Substitutions in a minibinder against a thioredoxin domain-containing protein

The target is a thioredoxin domain-containing protein from Gammaproteobacteria.

Target sequence: MPPQLGDPAPNWILKQGNGQRVSFYENADKEMAVIVFWATWCPYCKELLPMLNKMKSTSAFNNVKFYALNVWEDGNPEDYLAKQNLDFTLLMRAESVAKRYGVVGTPAVFVVNSDQKITYIRQKGTSNKDVVIAVRKALNQSLNTITKNAAQQKAIN

Starting binder sequence: NMSVKEIKKTLKELRRRFKELEKLAKKVEKSGSRELEIELFFKAMKLRYDMRKLEKAAEKNPGAKKLLKEIQKLLKQMEKFKEKYAY

All structures and binding changes here are computed predictions, not measurements.

How does I38→F + R52→Q, in the binder's second helix, compare with the starting design?

Result: Predicted affinity decreases sharply, and the mutant cannot be placed reliably on the target. Binder I38 had rested against target P2, G102 and V104, while binder R52 formed a salt bridge with target D74. Phenylalanine may crowd the first site and glutamine lacks the charge for the second, but either could be responsible. The starting design remains the current lead.

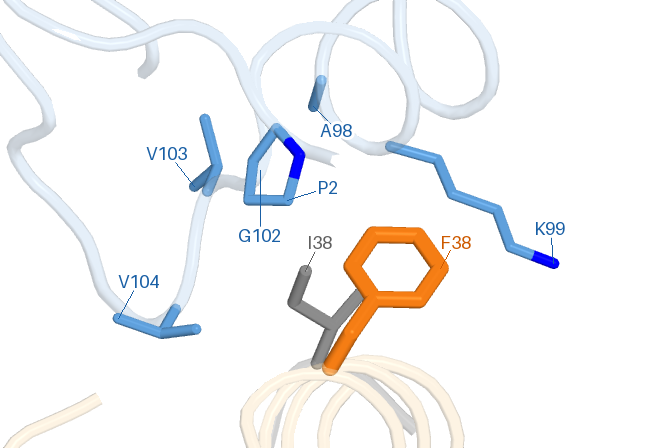
I38→F overlaid on the earlier pose near target P2, G102 and V104, with the old side chain gray, the new one orange and target residues blue. Each close-up shows one of several predicted models, with close polar atoms joined by dashes; some don't hold up in repeat predictions, and the text doesn't count them.

What does E37→G do in the same helix?

Result: The mutant scores below the current lead. Binder E37 lay against target V104 and paired with target K124. Glycine loses the salt bridge and only grazes the valine, which binder R34 also leaves. The missing side chain probably matters, and glycine may loosen the helix too.

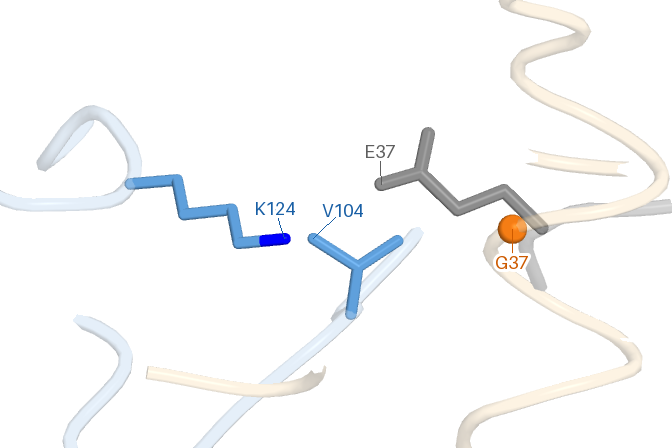
E37→G beside target V104 and K124.

What happens with F41→I, one turn along?

Result: There is a large decrease in predicted affinity. Binder F41 covered the target loop of V103, V104 and G105. Isoleucine meets target P43 instead, with the binder in a different pose. A short, branched side chain seems a poor replacement for a flat ring on this loop.

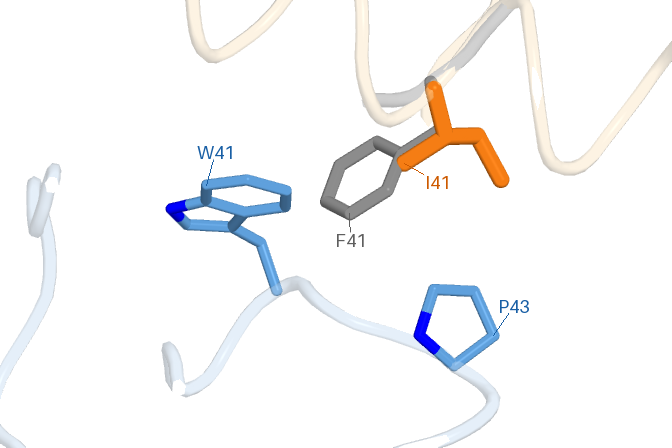
F41→I near target W41 and P43, with the old binder overlaid on the new pose.

How does E37→D + A86→L fare?

Result: Predicted affinity increases, and this mutant becomes the current lead. The shorter binder D37 keeps both the contact with target V104 and the salt bridge to K124. In the third helix, A86 had only brushed target K124, whereas L86 makes a hydrogen bond between its backbone and that of target T106.

Binder F41 now reaches target T106, and binder E83 and Y87 engage target Y44. Binder R34 leaves target V104, and binder K56 loses a hydrogen bond to the backbone of target D74. Better seating of the binder's C-terminal end may explain the gain, but neither substitution can be credited alone.

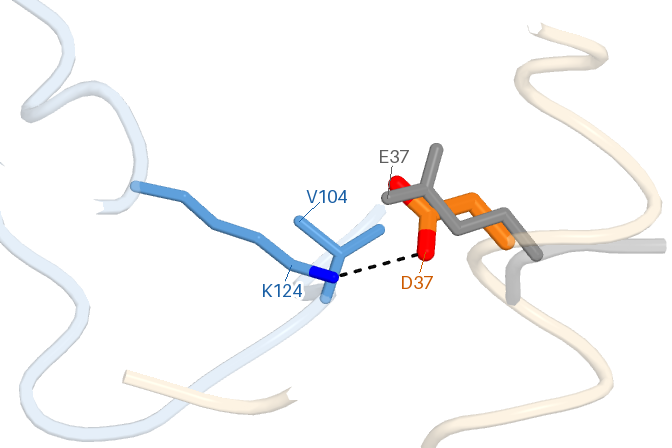
E37→D beside target V104 and K124.

What follows from I38→Y + F42→L in the second helix?

Result: This pair scores far below the current lead. Binder Y38 touches target K99 and V104 but gives up the isoleucine's contacts with P2 and G102. Binder F42 had lain against target W72, A98 and K99, while leucine just skims W72. Binder R34 also loses target P2. Both substitutions appear to spoil the fit, in unknown shares.

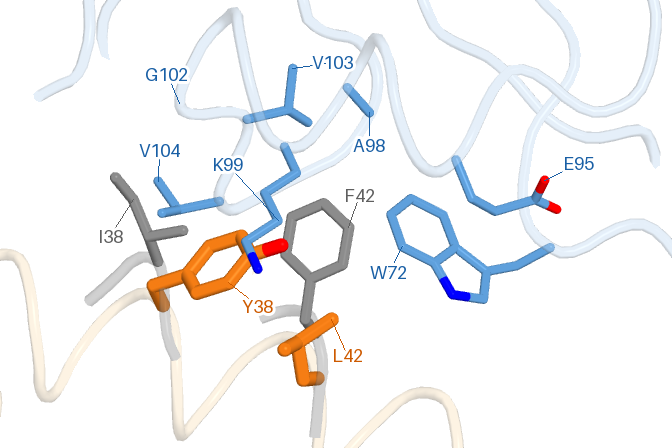
I38→Y + F42→L among target W72, A98, K99, G102 and V104.

What is the effect of M45→K + E83→A?

Result: Predicted affinity decreases greatly, and no dependable binding arrangement emerges. Binder M45, in the second helix, nestled against target W41 and W72, and binder E83, in the third, hydrogen-bonded to target Y44. Burying a charge beside the tryptophans could be costly, as could losing the hydrogen bond.

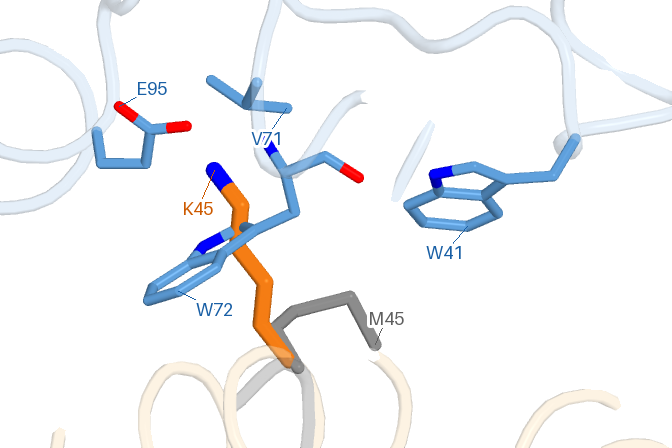
M45→K overlaid on the earlier pose near target W41 and W72.

What does F41→L do on its own?

Result: The mutant scores well below the current lead, and its position on the target is uncertain. Binder F41 had spanned target V103 through T106. Leucine is also hydrophobic, so together with the isoleucine result this suggests that the ring's size and shape matter.

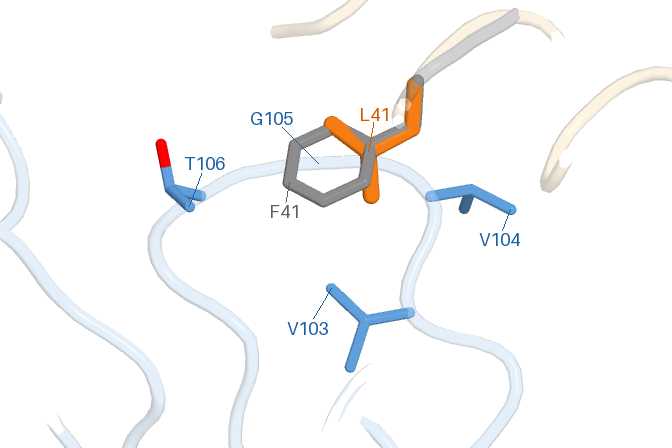
F41→L overlaid on the earlier pose beside target V103, V104, G105 and T106.

How does D37→E + L86→Q compare?

Result: Predicted affinity is essentially unchanged, and the current lead keeps D37 and L86. Binder E37 meets target V104 and K124 as aspartate did. Binder Q86 leans on target K124, and the backbone bond to target T106 passes to binder Y87, which also touches V104. Binder K56 regains target D74, while binder R34, F41 and E83 lose their links to target P2, T106 and Y44, respectively. These exchanges may roughly cancel, and either acid seems workable at position 37.

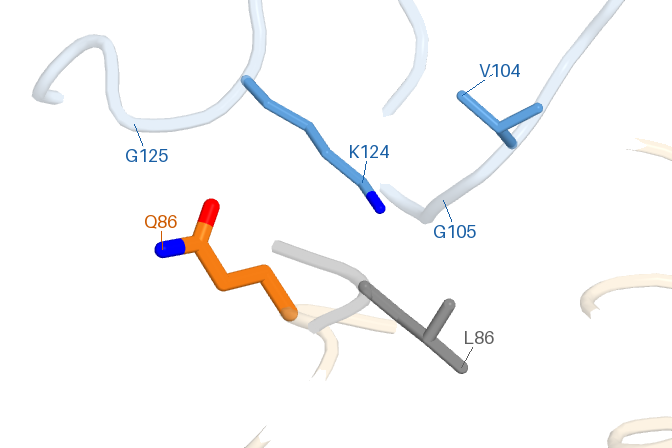
L86→Q near target V104, G105, K124 and G125.

What comes of R48→K in the second helix?

Result: A steep decrease in predicted affinity follows, with no convincing placement of the binder. Binder R48 lay against target W41 while forming a salt bridge with target D74. Lysine keeps the charge but lacks arginine's flat guanidinium group, which may be needed to serve both partners at once.

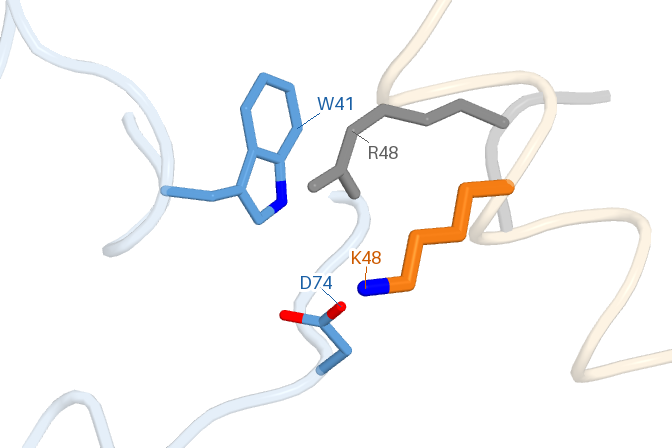
R48→K beside target W41 and D74.

What does K82→M change in the third helix?

Result: The mutant scores above the current lead and replaces it, so M82 joins D37 and L86. Both lysine and methionine touch target W41, but an uncharged, flexible side chain plausibly suits the indole ring better here. Binder R52 adds close contact with target D74. Binder Y87 gains target P43 and a backbone hydrogen bond to R122, while giving up its packing against target P107 and R122 and a bond to the T126 backbone.

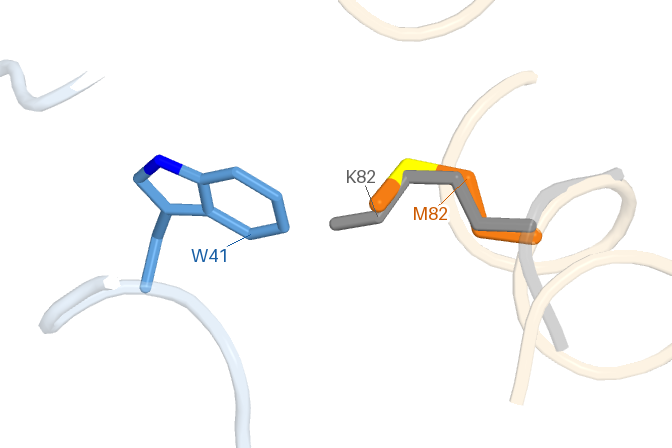
K82→M beside target W41.

How does I38→L + Y85→N perform?

Result: Predicted affinity decreases. Binder L38 retains target G102 and V104 but misses P2. Binder N85, in the third helix, still hydrogen-bonds to target K124 through its backbone, as tyrosine did. The lost proline contact is a possible cause, though removing the tyrosine ring may also contribute.

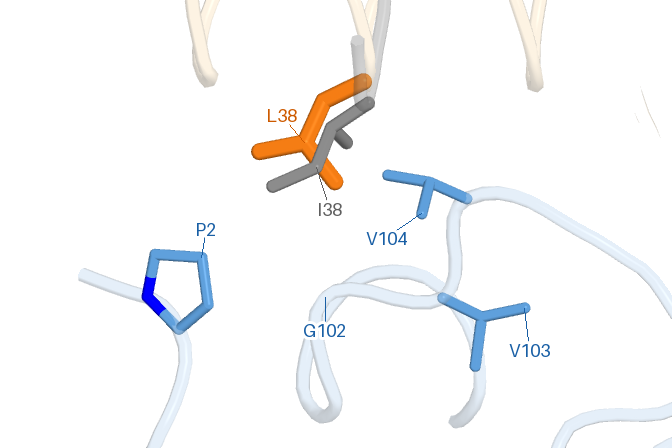
I38→L near target P2, G102 and V104.

What happens with F41→Y + F42→L?

Result: The mutant scores far below the current lead and has no trustworthy docked structure. Binder F41 had covered target V103 through T106, and binder F42 touched target A98 and K99. An added hydroxyl on one ring or removal of the other could each upset this patch.

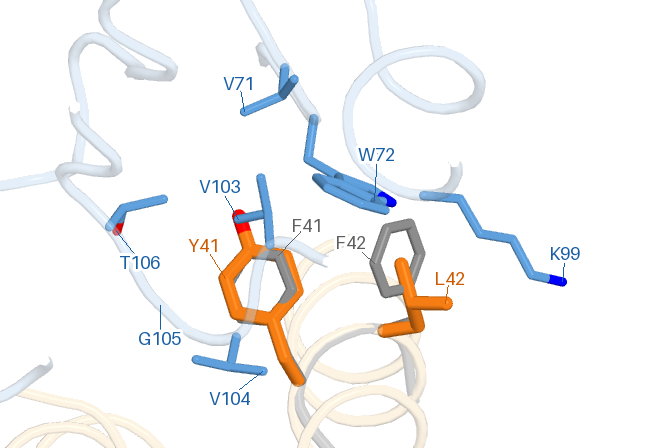
F41→Y + F42→L overlaid on the earlier pose near target W72, K99 and V103 through T106.

What is the outcome of R34→K, early in the second helix?

Result: Predicted affinity decreases substantially. Binder R34 rested against target P2, whereas lysine finds no lasting partner. Binder Y87 also loses its backbone bond to target R122. Arginine's reach may help hold this edge, although so few lost contacts hardly explain the size of the drop.

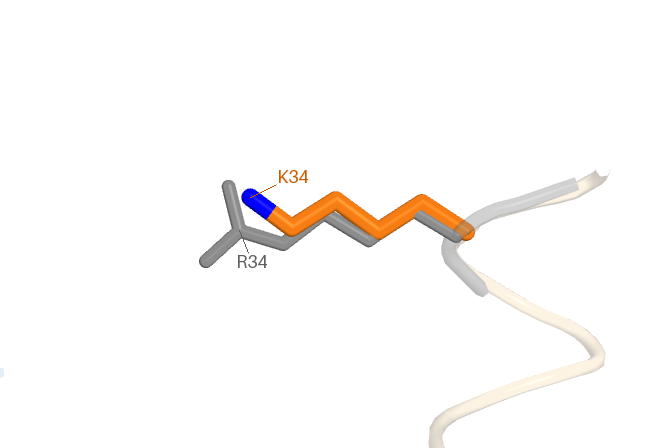
R34→K with the old binder overlaid on the new pose and no target residue close enough to draw.

How does F41→Y + Y85→F fare?

Result: This combination scores well below the current lead. Binder Y41 still covers target V103, V104 and G105 but loses T106, while binder F85 preserves the backbone bond to target K124. Both mutants carrying Y41 do poorly, which casts suspicion on its hydroxyl, though each has a second substitution.

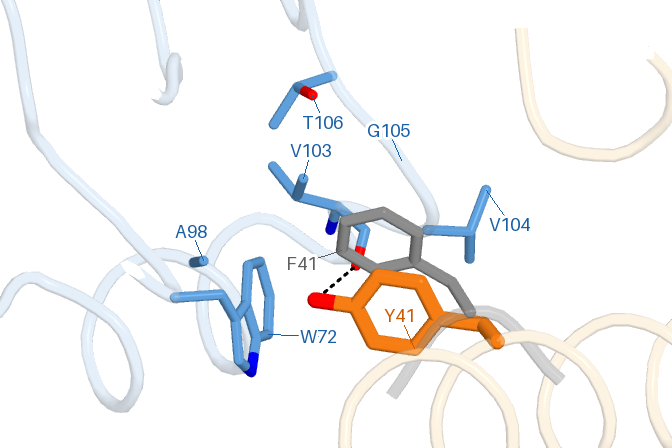
F41→Y near target W72, A98 and V103 through T106.

What does F41→E do?

Result: The decrease in predicted affinity is large, and the binder's placement becomes unreliable. Glutamate replaces the ring that covered target V103 through T106 with a smaller, charged group. It probably covers less of the loop and is costly to bury beside the valines.

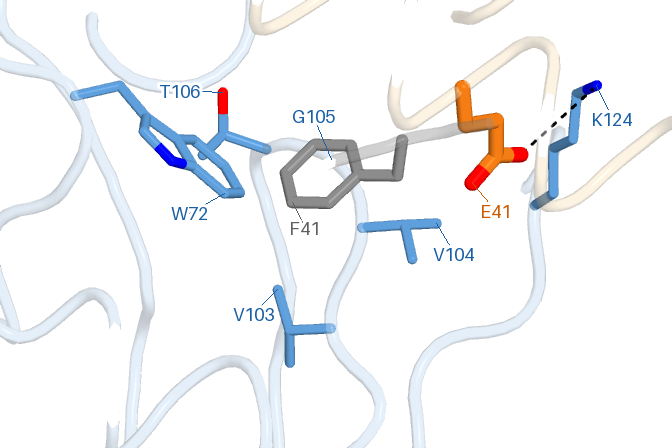
F41→E near target W72, V103 through T106, and K124.

What follows from K46→H in the second helix?

Result: The mutant scores far below the current lead. Binder K46 had only glancing contact with target W72, and histidine sits more firmly against it. However, binder Y49 loses that tryptophan and binder R52 loses its packing against target D74. The new contact may come at the expense of more useful ones.

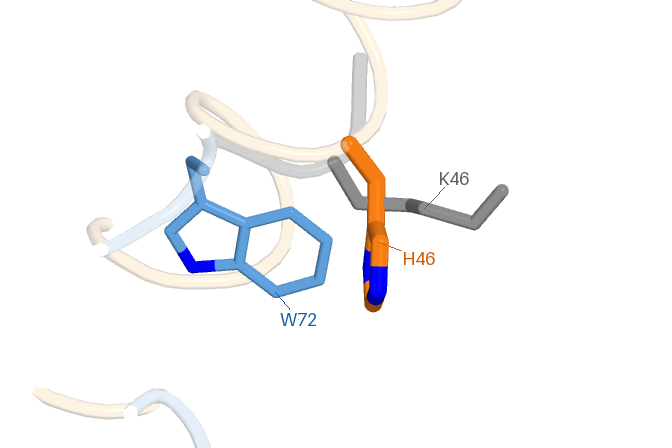
K46→H beside target W72.

What is the effect of R52→A + L86→K?

Result: Predicted affinity decreases markedly. Alanine removes the salt bridge from binder R52 to target D74. Binder K86 trades the backbone bond with target T106 for one with R122 and touches target Y44, G125 and T126. The pose shifts, adding a few contacts but separating binder D37, I38 and F41 from target V104, G102 and V103, respectively. Losing the salt bridge and loosening the grip on this loop could both contribute.

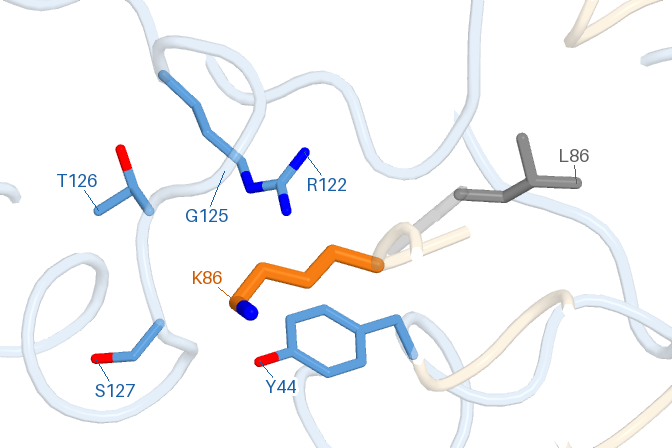
L86→K near target Y44, R122, G125 and T126, with the old binder overlaid on the new pose.

How does R48→P + Y87→G compare?

Result: It scores far below the current lead, with no credible bound arrangement. Proline removes binder R48's contacts with target W41 and D74 and may distort the helix. Glycine removes the ring of the binder's terminal Y87, which lay against target P43 and Y44 while its backbone bonded to target R122 and G125. Either change could account for the decrease.

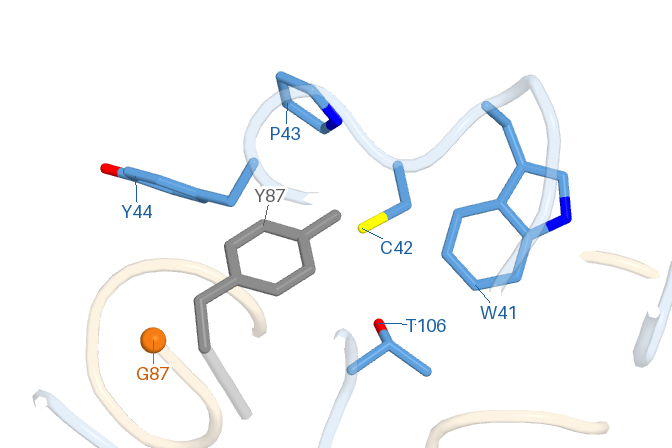
Y87→G overlaid on the earlier pose near target W41, P43, Y44 and T106.

The best design overall carries E37→D + K82→M + A86→L. It scores far above the starting design, and its interface is predicted with confidence.

Final binder sequence: NMSVKEIKKTLKELRRRFKELEKLAKKVEKSGSRELDIELFFKAMKLRYDMRKLEKAAEKNPGAKKLLKEIQKLLKQMEKFMEKYLY

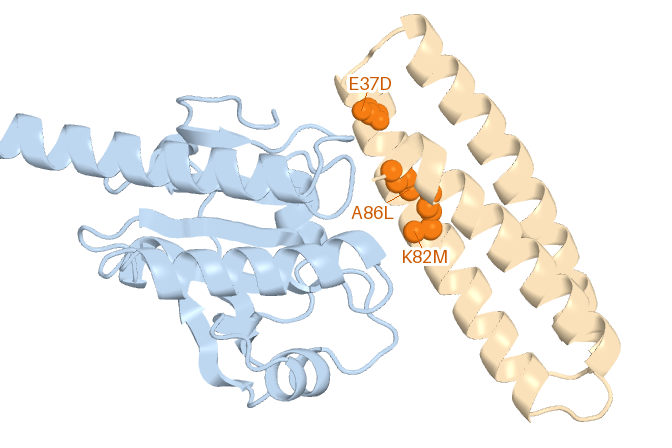
The final complex, with the target pale blue, the binder pale orange and the side chains that differ from the start as orange spheres.

For this target, the predictions favor a second helix that presents phenylalanine at binder position 41 to target V103 through T106, and arginines at 48 and 34 to target W41 and D74 and to target P2, respectively. Position 37 suits either acid, pairing with target K124. Binder I38, F42 and M45 supply hydrophobic contact and R52 a second salt bridge to target D74. These four look worth keeping, although they were changed only in pairs.

Toward the binder's C-terminus, the predictions favor methionine over lysine at 82, against target W41. The best design also places binder E83 and Y87 against target Y44, with backbone hydrogen bonds from residues 85 through 87 to target K124, T106, R122 and G125. The substitutions to avoid are aliphatic or acidic residues at binder position 41, and probably tyrosine there, along with lysine at 34 or 48, glycine at 37 and histidine at 46.